# Minibinder variants against a Crp/Fnr family transcriptional regulator

The target is a Crp/Fnr family transcriptional regulator from Nitrobacteraceae.

Target sequence: MSAEVRNRLLRLLPHDELEHVLSLSEEVALAKRQVLHRYGVRMQHVYFVETGLVSVGAKVSSQKFIEVWLIGSEGLVGIPLALTTNARPMHRRTVLVAGAAYRLRVDRFQQALANLPTFRTVVHAYIASALVQTVQSGACNTSHQLQQRLGRWLLLARDALESDDIPLTHQVLAQLLGVRRAGVTDCLLQFRRAGLIEMMRGRLVVRDPVRLAQISCDCWRLIEREYERQILSLSAPNSEALGA

Starting binder sequence: MTRDEALRQLRRMIRHGYYSERYDRYLRVLEHSPDGSPRARYVRYRARVMARQLDRHLRHHHH

Co-folded model of the target and the binder:
Amino acid sequence: MSAEVRNRLLRLLPHDELEHVLSLSEEVALAKRQVLHRYGVRMQHVYFVETGLVSVGAKVSSQKFIEVWLIGSEGLVGIPLALTTNARPMHRRTVLVAGAAYRLRVDRFQQALANLPTFRTVVHAYIASALVQTVQSGACNTSHQLQQRLGRWLLLARDALESDDIPLTHQVLAQLLGVRRAGVTDCLLQFRRAGLIEMMRGRLVVRDPVRLAQISCDCWRLIEREYERQILSLSAPNSEALGA
Amino acid sequence: MTRDEALRQLRRMIRHGYYSERYDRYLRVLEHSPDGSPRARYVRYRARVMARQLDRHLRHHHH
């Protein structure tokens, strides 16, 4: 009764569609290190994240996955299932920060897409924004220095978690970025000295996101801006009514 | 959270140094969109979440 939906996509739905989607779903815990979708295994559920953080990892060698995408309350885990019914992902989805989600079986998710027009529009807009995030992150990872990449990552994680507290270790960050832990530690110490973050046992706190963004590359801003452009341009069946 | 409350919170967050283009976008949405529209509801929710976040920060800081 008092628990409001925290997922930002679900909050865009009119009341009747939201009730319908919730009736097809169950609230589940997301446990740290839980694998939601395994590399190469047919996906059976879609997750609308309420709290926590999920990493999408791409296999870059037989023994190594690199993060290509982050998902928190702004999104959903399982977007290939909006486009095809039989997806075996080439990307692993793993819980980085514990939380909760609304989980739907694939058939129920596809039923909702077919029958609920605002839900379909919202999911499609999210997919469009996710394509931009993944492409921009790829460009950033090959073009920008570690300090810039780490700044982008922290700002994306902060937004996805809706929290300045980022409960990840230096080692986990290094694994996600595909670099040595010492390099991450050095960058984080520089951020702390500049007053941009605090460092605590097992977690980071972003203190000055505005200044952090200023010393990072533009990639965070471009990703954030496109996500909100897609989401805020949504209207019921006639987008021309938004501007009037 | 009402539109007026959301506007006040967004302006308060800017005064505390949280300004960004996002906040300008949110202000424009609240000023130009019907309160019942999906985009207005989204922004009011976001303003509430971000205001709670700021409140937690201010309670944990001593000057």

All structures here are predictions, and each effect comes from comparing modelled interfaces, not from measurement.

## The loop before helix 2 and the start of helix 3

Step 1 makes the replacement Y19D, which is predicted to be beneficial. Tyr19, in the binder's loop, only grazes target Val210, whereas Asp19 forms a salt bridge with target Arg221. The new charge pair appears to outweigh any repulsion from the target's nearby Glu224. This variant becomes the parent sequence, the best design so far and the basis for further replacements.

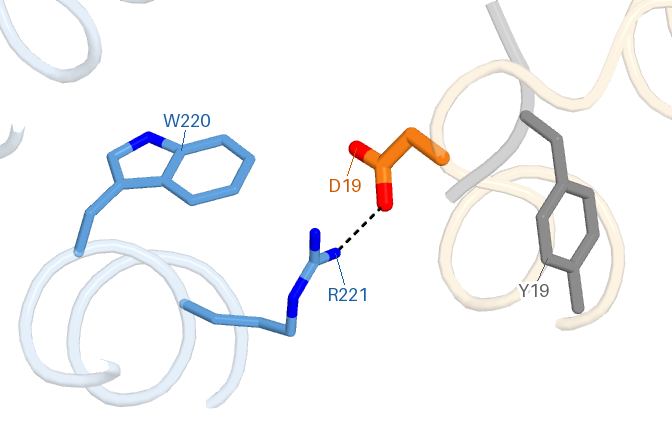
Y19D beside target Trp220 and Arg221, with the old side chain in gray, the new one in orange and target residues in blue. The close-ups each come from a single predicted structure, whose polar contacts are dashed; only those that persist from model to model count as bonds in the text.

Step 2 tries R41Y in helix 3, and the modelled interface deteriorates sharply. Binder Arg41 hydrogen-bonds to the backbone of target Leu13. With tyrosine there, the binder cannot be placed reliably, so there are no new contacts to interpret. Arg41 stays.

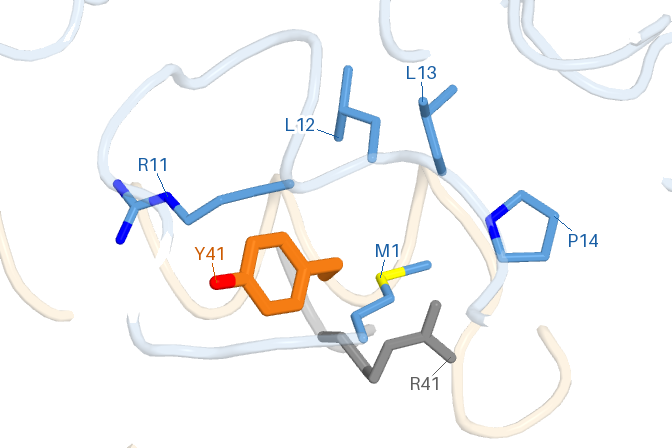
R41Y with target Arg11, Leu12, Leu13 and Pro14.

## Helix 2 and the far end of helix 3

In step 3, Y23M+H57Y outperforms the parent sequence in silico. Binder position 23, in helix 2, makes no lasting target contact as either residue. In helix 3, His57 gives up a hydrogen bond to the backbone of target Arg207, and Tyr57 rests against target Asp208 and Pro209. Elsewhere, binder Tyr18 gains a hydrogen bond to target Arg158. Packing by the larger ring is a plausible explanation, but neither replacement is tested alone. Both are carried forward.

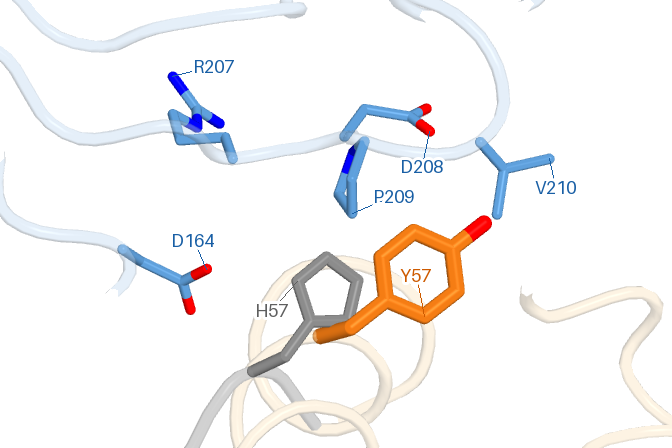
H57Y among target Asp164, Arg207, Asp208, Pro209 and Val210.

Step 4, H60N, is predicted to be neutral. Binder His60 both hydrogen-bonds to target Arg207 and leans on it, while Asn60 bonds to that residue's backbone. One polar contact seems to substitute for the other, and the parent sequence keeps His60.

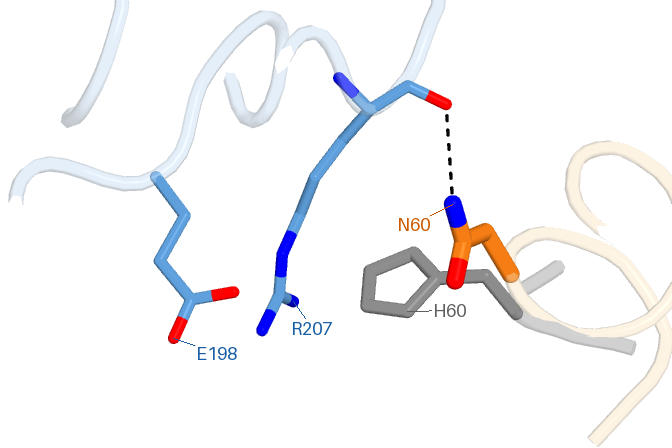
H60N near target Glu198 and Arg207.

Step 5 introduces D24R, and the modelled interface is essentially unchanged. Neither side chain at this helix 2 position engages the target consistently, which probably explains why reversing the charge matters so little. The replacement is not kept.

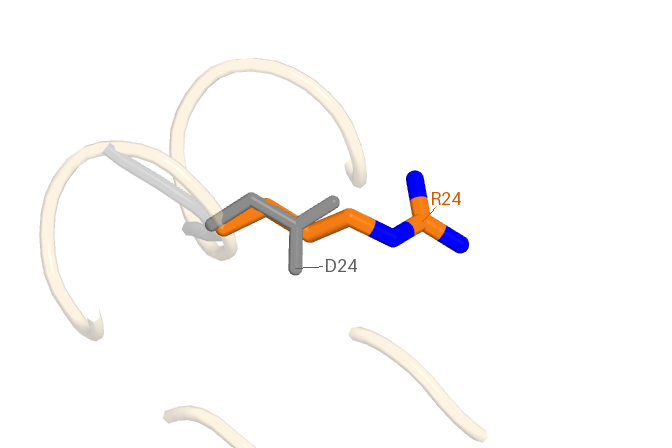
D24R, with no target residue near enough to be drawn.

## Side chains around the target's acidic patches

In step 6, V49R+Q53M is predicted to diminish binding greatly. Val49, in binder helix 3, sits against target Glu162. Arg49 adds a salt bridge to that glutamate but also brings its charge close to target Arg158, while Met53 loses the faint contacts of Gln53. The binder shifts, and its Tyr18 leaves target Arg158, Pro209 and Val210. A new salt bridge need not help when the surrounding interface is rearranged. Both replacements are dropped.

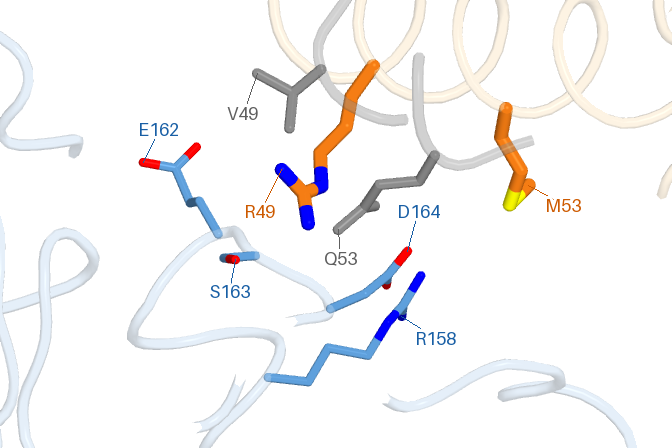
V49R+Q53M with target Arg158, Glu162, Ser163 and Asp164.

Step 7 combines R46S+R56Y and underperforms badly in silico. In the parent sequence, these helix 3 arginines form salt bridges, Arg46 with target Glu162 and Arg56 with target Asp164. Neither Ser46 nor Tyr56 holds a contact, the binder moves, and its Tyr18 again disengages. Losing two charge pairs likely costs more than is gained by ending the repulsion between Arg46 and target Arg8. The arginines are retained.

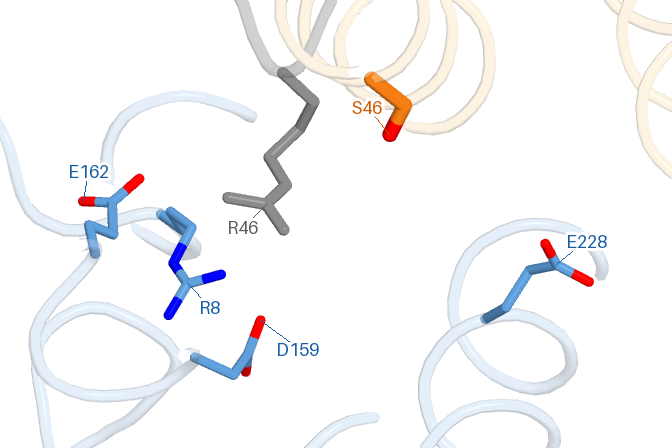
R46S with target Arg8, Asp159, Glu162 and Glu228.

Step 8, E21D+Y26F in helix 2, is predicted to be deleterious. Binder Glu21 pairs with target Arg221 and Arg225, whereas Asp21, one carbon shorter, holds neither. Phe26 still lies against target Glu228 and also meets Leu232, but it lacks the hydroxyl of Tyr26, and the hydrogen bond to Glu228 disappears. Both replacements look conservative, yet each removes a polar interaction and either could be responsible. Neither is kept.

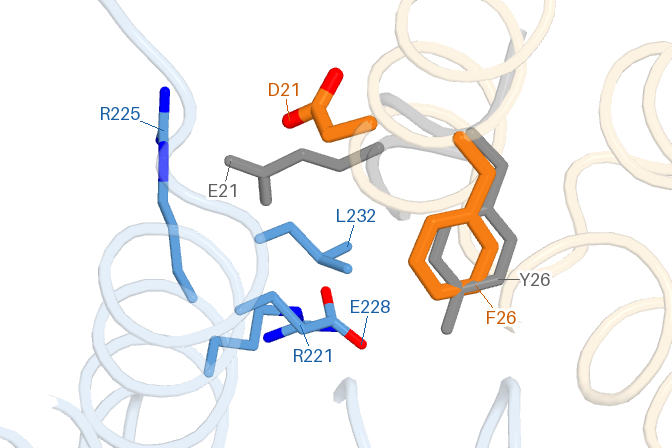
E21D+Y26F with target Arg221, Arg225, Glu228 and Leu232.

## Along helix 3 and around the loop

With Y18I+R41W in step 9, the modelled interface deteriorates severely. Tyr18, in the binder's loop, hydrogen-bonds to target Arg158 and covers Pro209 and Val210, and Ile18 does none of this. Binder Arg41 only skims the target in this parent sequence, while Trp41 presses against target Arg8, Arg11 and Leu12. The binder is repositioned, and helix 2 loses salt bridges to target Arg225 and Asp159. The effects of the lost ring and the added bulk cannot be separated, and the variant is set aside.

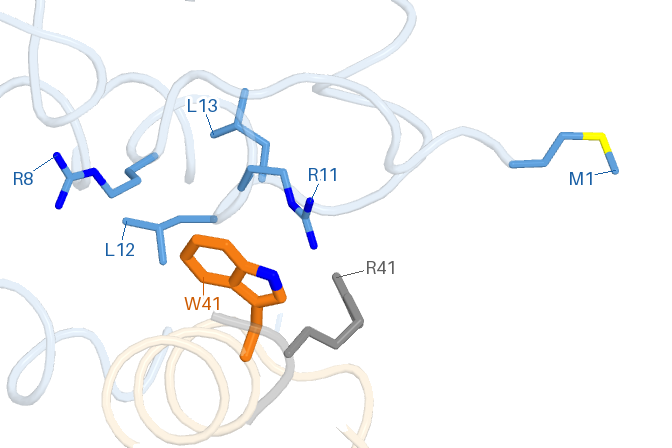
R41W beside target Arg8, Arg11, Leu12 and Leu13.

Step 10 tests R41Y+Q53N, which is predicted to be strongly deleterious. Both binder positions start with marginal contacts and gain firmer ones. Tyr41 hydrogen-bonds to target Arg11 and touches Leu12, and Asn53 hydrogen-bonds to target Arg158 and touches Pro209. However, the binder shifts, separating its Tyr18 from target Arg158 and its Glu21 from target Arg225. Together with steps 2 and 9, this suggests that an aromatic ring at position 41 fits the original pose poorly. The parent sequence stands.

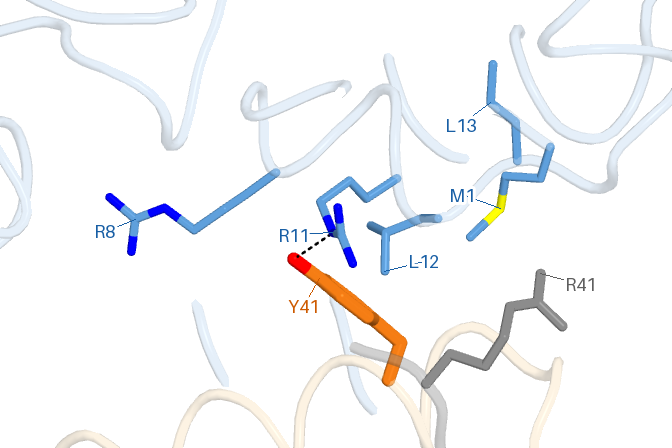
R41Y beside target Arg8, Arg11, Leu12 and Leu13.

In step 11, Q53D+R56N underperforms in silico by a wide margin. Binder Asp53 only brushes target Arg158, and Asn56 loses the salt bridge from Arg56 to target Asp164. The binder settles differently, without its Tyr18 contacts. Making this part of helix 3 more negative probably suits the acidic target loop poorly. Arg56 is also removed in step 7, though never on its own. Both replacements are discarded.

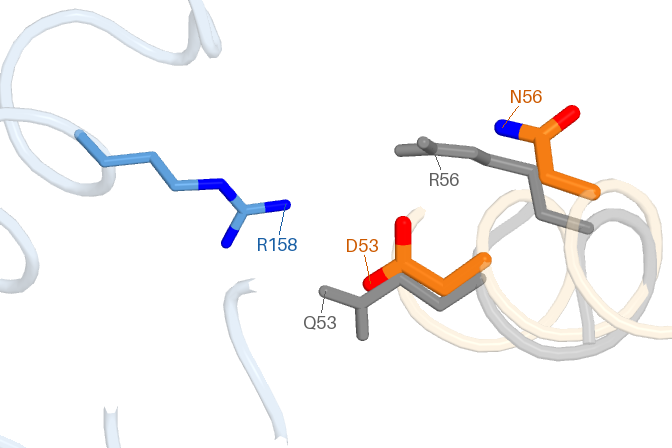
Q53D+R56N near target Arg158, with the old binder laid onto the new pose.

Step 12 makes S20P+L54F, a pair predicted to boost binding. Neither binder position has a stable target contact before or after, although binder Gln53 gains a hydrogen bond to target Asp164. Direct contacts therefore do not explain the result. Proline may steady the start of helix 2, or Phe54 may alter how helix 3 packs within the binder. Both join the parent sequence.

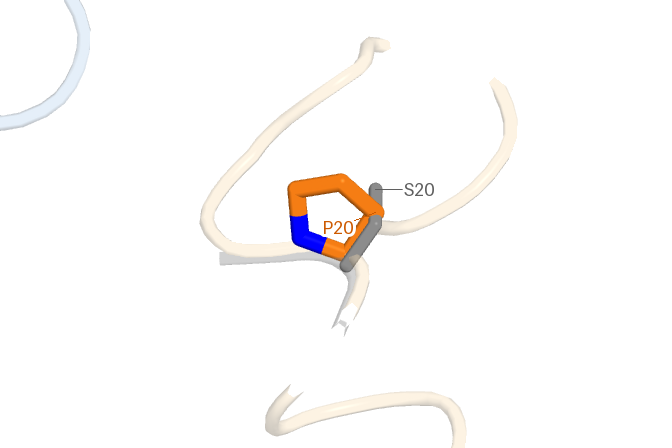
S20P, with no target residue close enough to appear.

## The target-facing sides of helices 2 and 3

Step 13, Y42E+H60R, is predicted to diminish binding. Binder Tyr42 nestles among target Arg8, Leu12, Ile231 and Leu232 and hydrogen-bonds to Glu228. Glu42 keeps the Leu12 contact and forms salt bridges with target Arg8 and Arg11, but no longer reaches Glu228, Ile231 or Leu232. Binder Arg60 stays on target Arg207 and adds a salt bridge to Asp164. The new charge pairs apparently cannot make up for the ring's packing, and neither replacement is adopted.

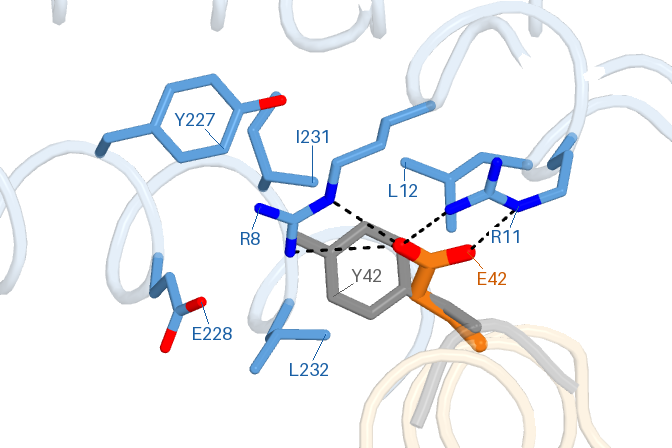
Y42E among target Arg8, Arg11, Leu12, Glu228, Ile231 and Leu232.

Step 14 introduces R25N+R48P, and the modelled interface deteriorates markedly. Binder Arg25 forms salt bridges with target Glu224 and Glu228, whereas Asn25 scarcely reaches target Leu232. Pro48 removes the like-charge encounter between binder Arg48 and target Arg11, but a proline in mid-helix breaks backbone hydrogen bonding. Either the lost bridges or a distorted helix 3 could explain why the binder moves and releases its Tyr18 contacts. The parent sequence is unchanged.

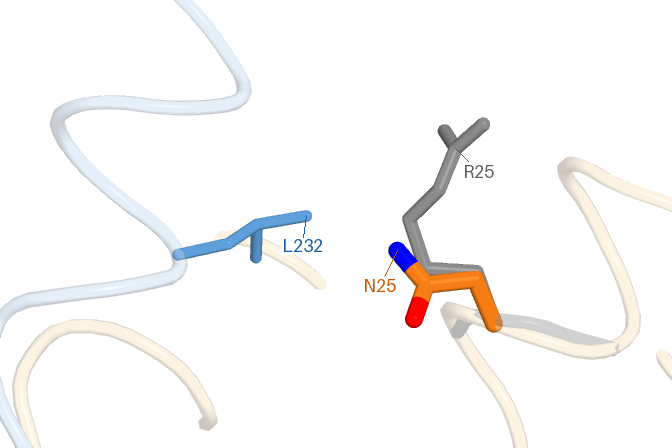
R25N near target Leu232, with the old binder superimposed on the new pose.

In step 15, V49R alone is predicted to be highly deleterious. Like Val49, binder Arg49 lies against target Glu162. It also pairs with target Asp159, but comes close to the positive charges of Arg8 and Arg158. The pose changes and binder Tyr18 detaches, as in step 6, so this replacement can do the damage without Q53M. A compact, uncharged side chain seems better suited to this site of mixed charges, and Val49 stays.

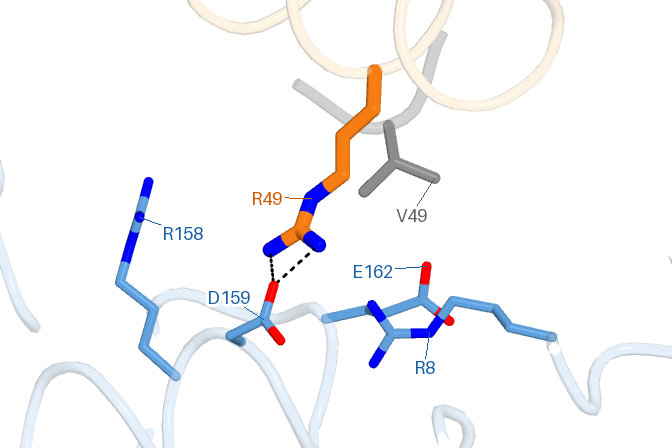
V49R with target Arg8, Arg158, Asp159 and Glu162.

Step 16 pairs Y26F+Q53N and underperforms the parent sequence in silico. Binder Phe26 again gains contact with target Leu232 while losing the hydrogen bond to Glu228. The shorter Asn53 loses the hydrogen bond from Gln53 to target Asp164. Both variants containing Phe26 fall behind, which is consistent with a useful tyrosine hydroxyl, although each carries a second replacement. The pair is not carried forward.

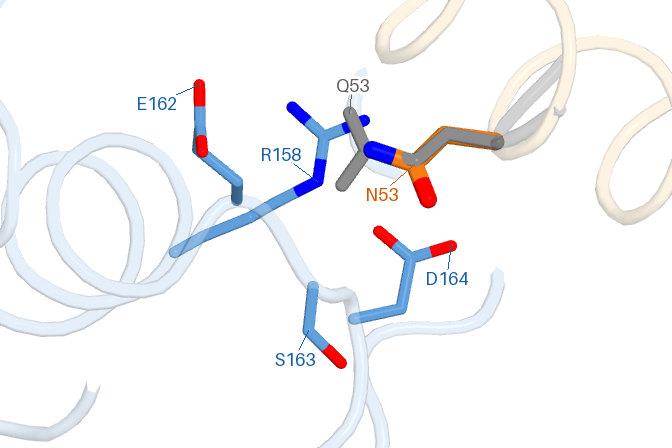
Q53N with target Arg158, Glu162, Ser163 and Asp164.

Step 17, Y42V, is predicted to diminish binding substantially. Binder Val42 touches only target Arg11 and Leu12, whereas Tyr42 spans from target Arg8 and Leu12 across to Glu228, Ile231 and Leu232. Hydrophobicity alone seems insufficient. As in step 13, the site appears to favor a long aromatic side chain with a polar tip that links the two target helices. Tyr42 is retained.

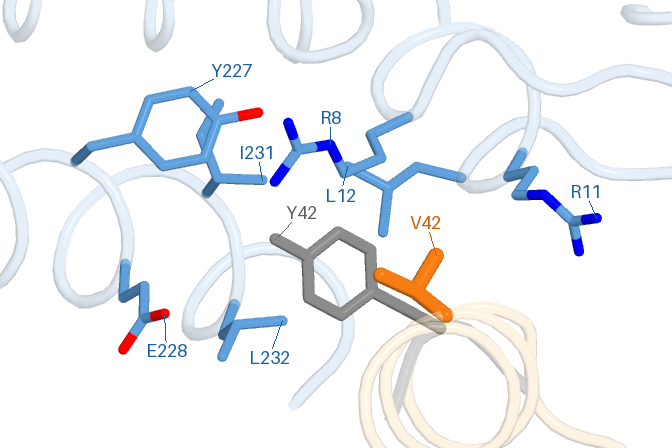
Y42V among target Arg8, Arg11, Leu12, Glu228, Ile231 and Leu232.

With R25E in step 18, the modelled interface deteriorates. Binder Arg25 bridges to target Glu224 and Glu228 and rests on Leu234, while Glu25 makes only glancing contact with target Glu228 and Arg229. Binder Glu21 also loses its salt bridge to target Arg221. Although target Arg221 and Arg225 lie near position 25, the two glutamates seem to set its charge preference. The replacement is not kept.

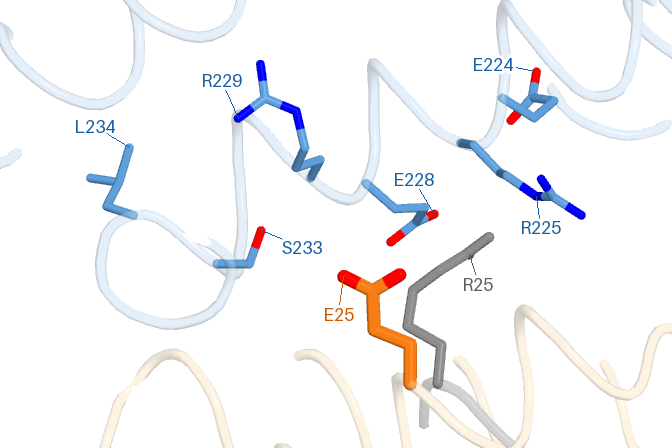
R25E with target Glu224, Arg225, Glu228, Arg229 and Leu234.

## The whole interface

The best design overall is the parent sequence from step 12, which carries Y19D+S20P+Y23M+L54F+H57Y. It far outperforms the starting design in silico, and its interface is predicted with confidence.

Final binder sequence: MTRDEALRQLRRMIRHGYDPERMDRYLRVLEHSPDGSPRARYVRYRARVMARQFDRYLRHHHH

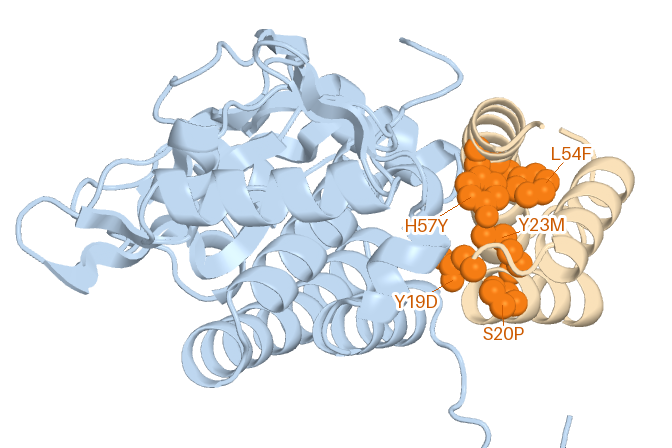
The whole final complex, with the target in pale blue, the binder in pale orange and side chains that differ from the start as orange spheres.

The predictions favor a binder that places tyrosines on the target's nonpolar patches. Binder Tyr42, between target Leu12, Ile231 and Leu232, has the most direct support. Binder Tyr18 and Tyr57 cover the patch around target Pro209 and Val210, and Tyr18 loses its contacts in many of the poorest variants.

Around these rings, the predictions favor side chains with matching charge and enough reach. Acidic Asp19 and Glu21 on the binder face the basic patch of target Arg221 and Arg225. Binder Arg22, Arg25 and Arg46 meet the acidic surface of target Asp159, Glu162, Glu224 and Glu228. Hydrogen bonds from binder Tyr26 to target Glu228 and from binder Gln53 to target Asp164 also look worth keeping, as do binder Pro20, Met23, Phe54 and Arg56, though that evidence comes only from paired replacements.

The predictions disfavor an aromatic ring in place of binder Arg41, a small or acidic residue at 42, arginine in place of the compact Val49, loss of the positive charge at 25 and, less certainly, proline within helix 3. Above all, they favor preserving the pose that engages the loop and both helices at once, since several variants gain a local contact and still rank far lower when the binder shifts.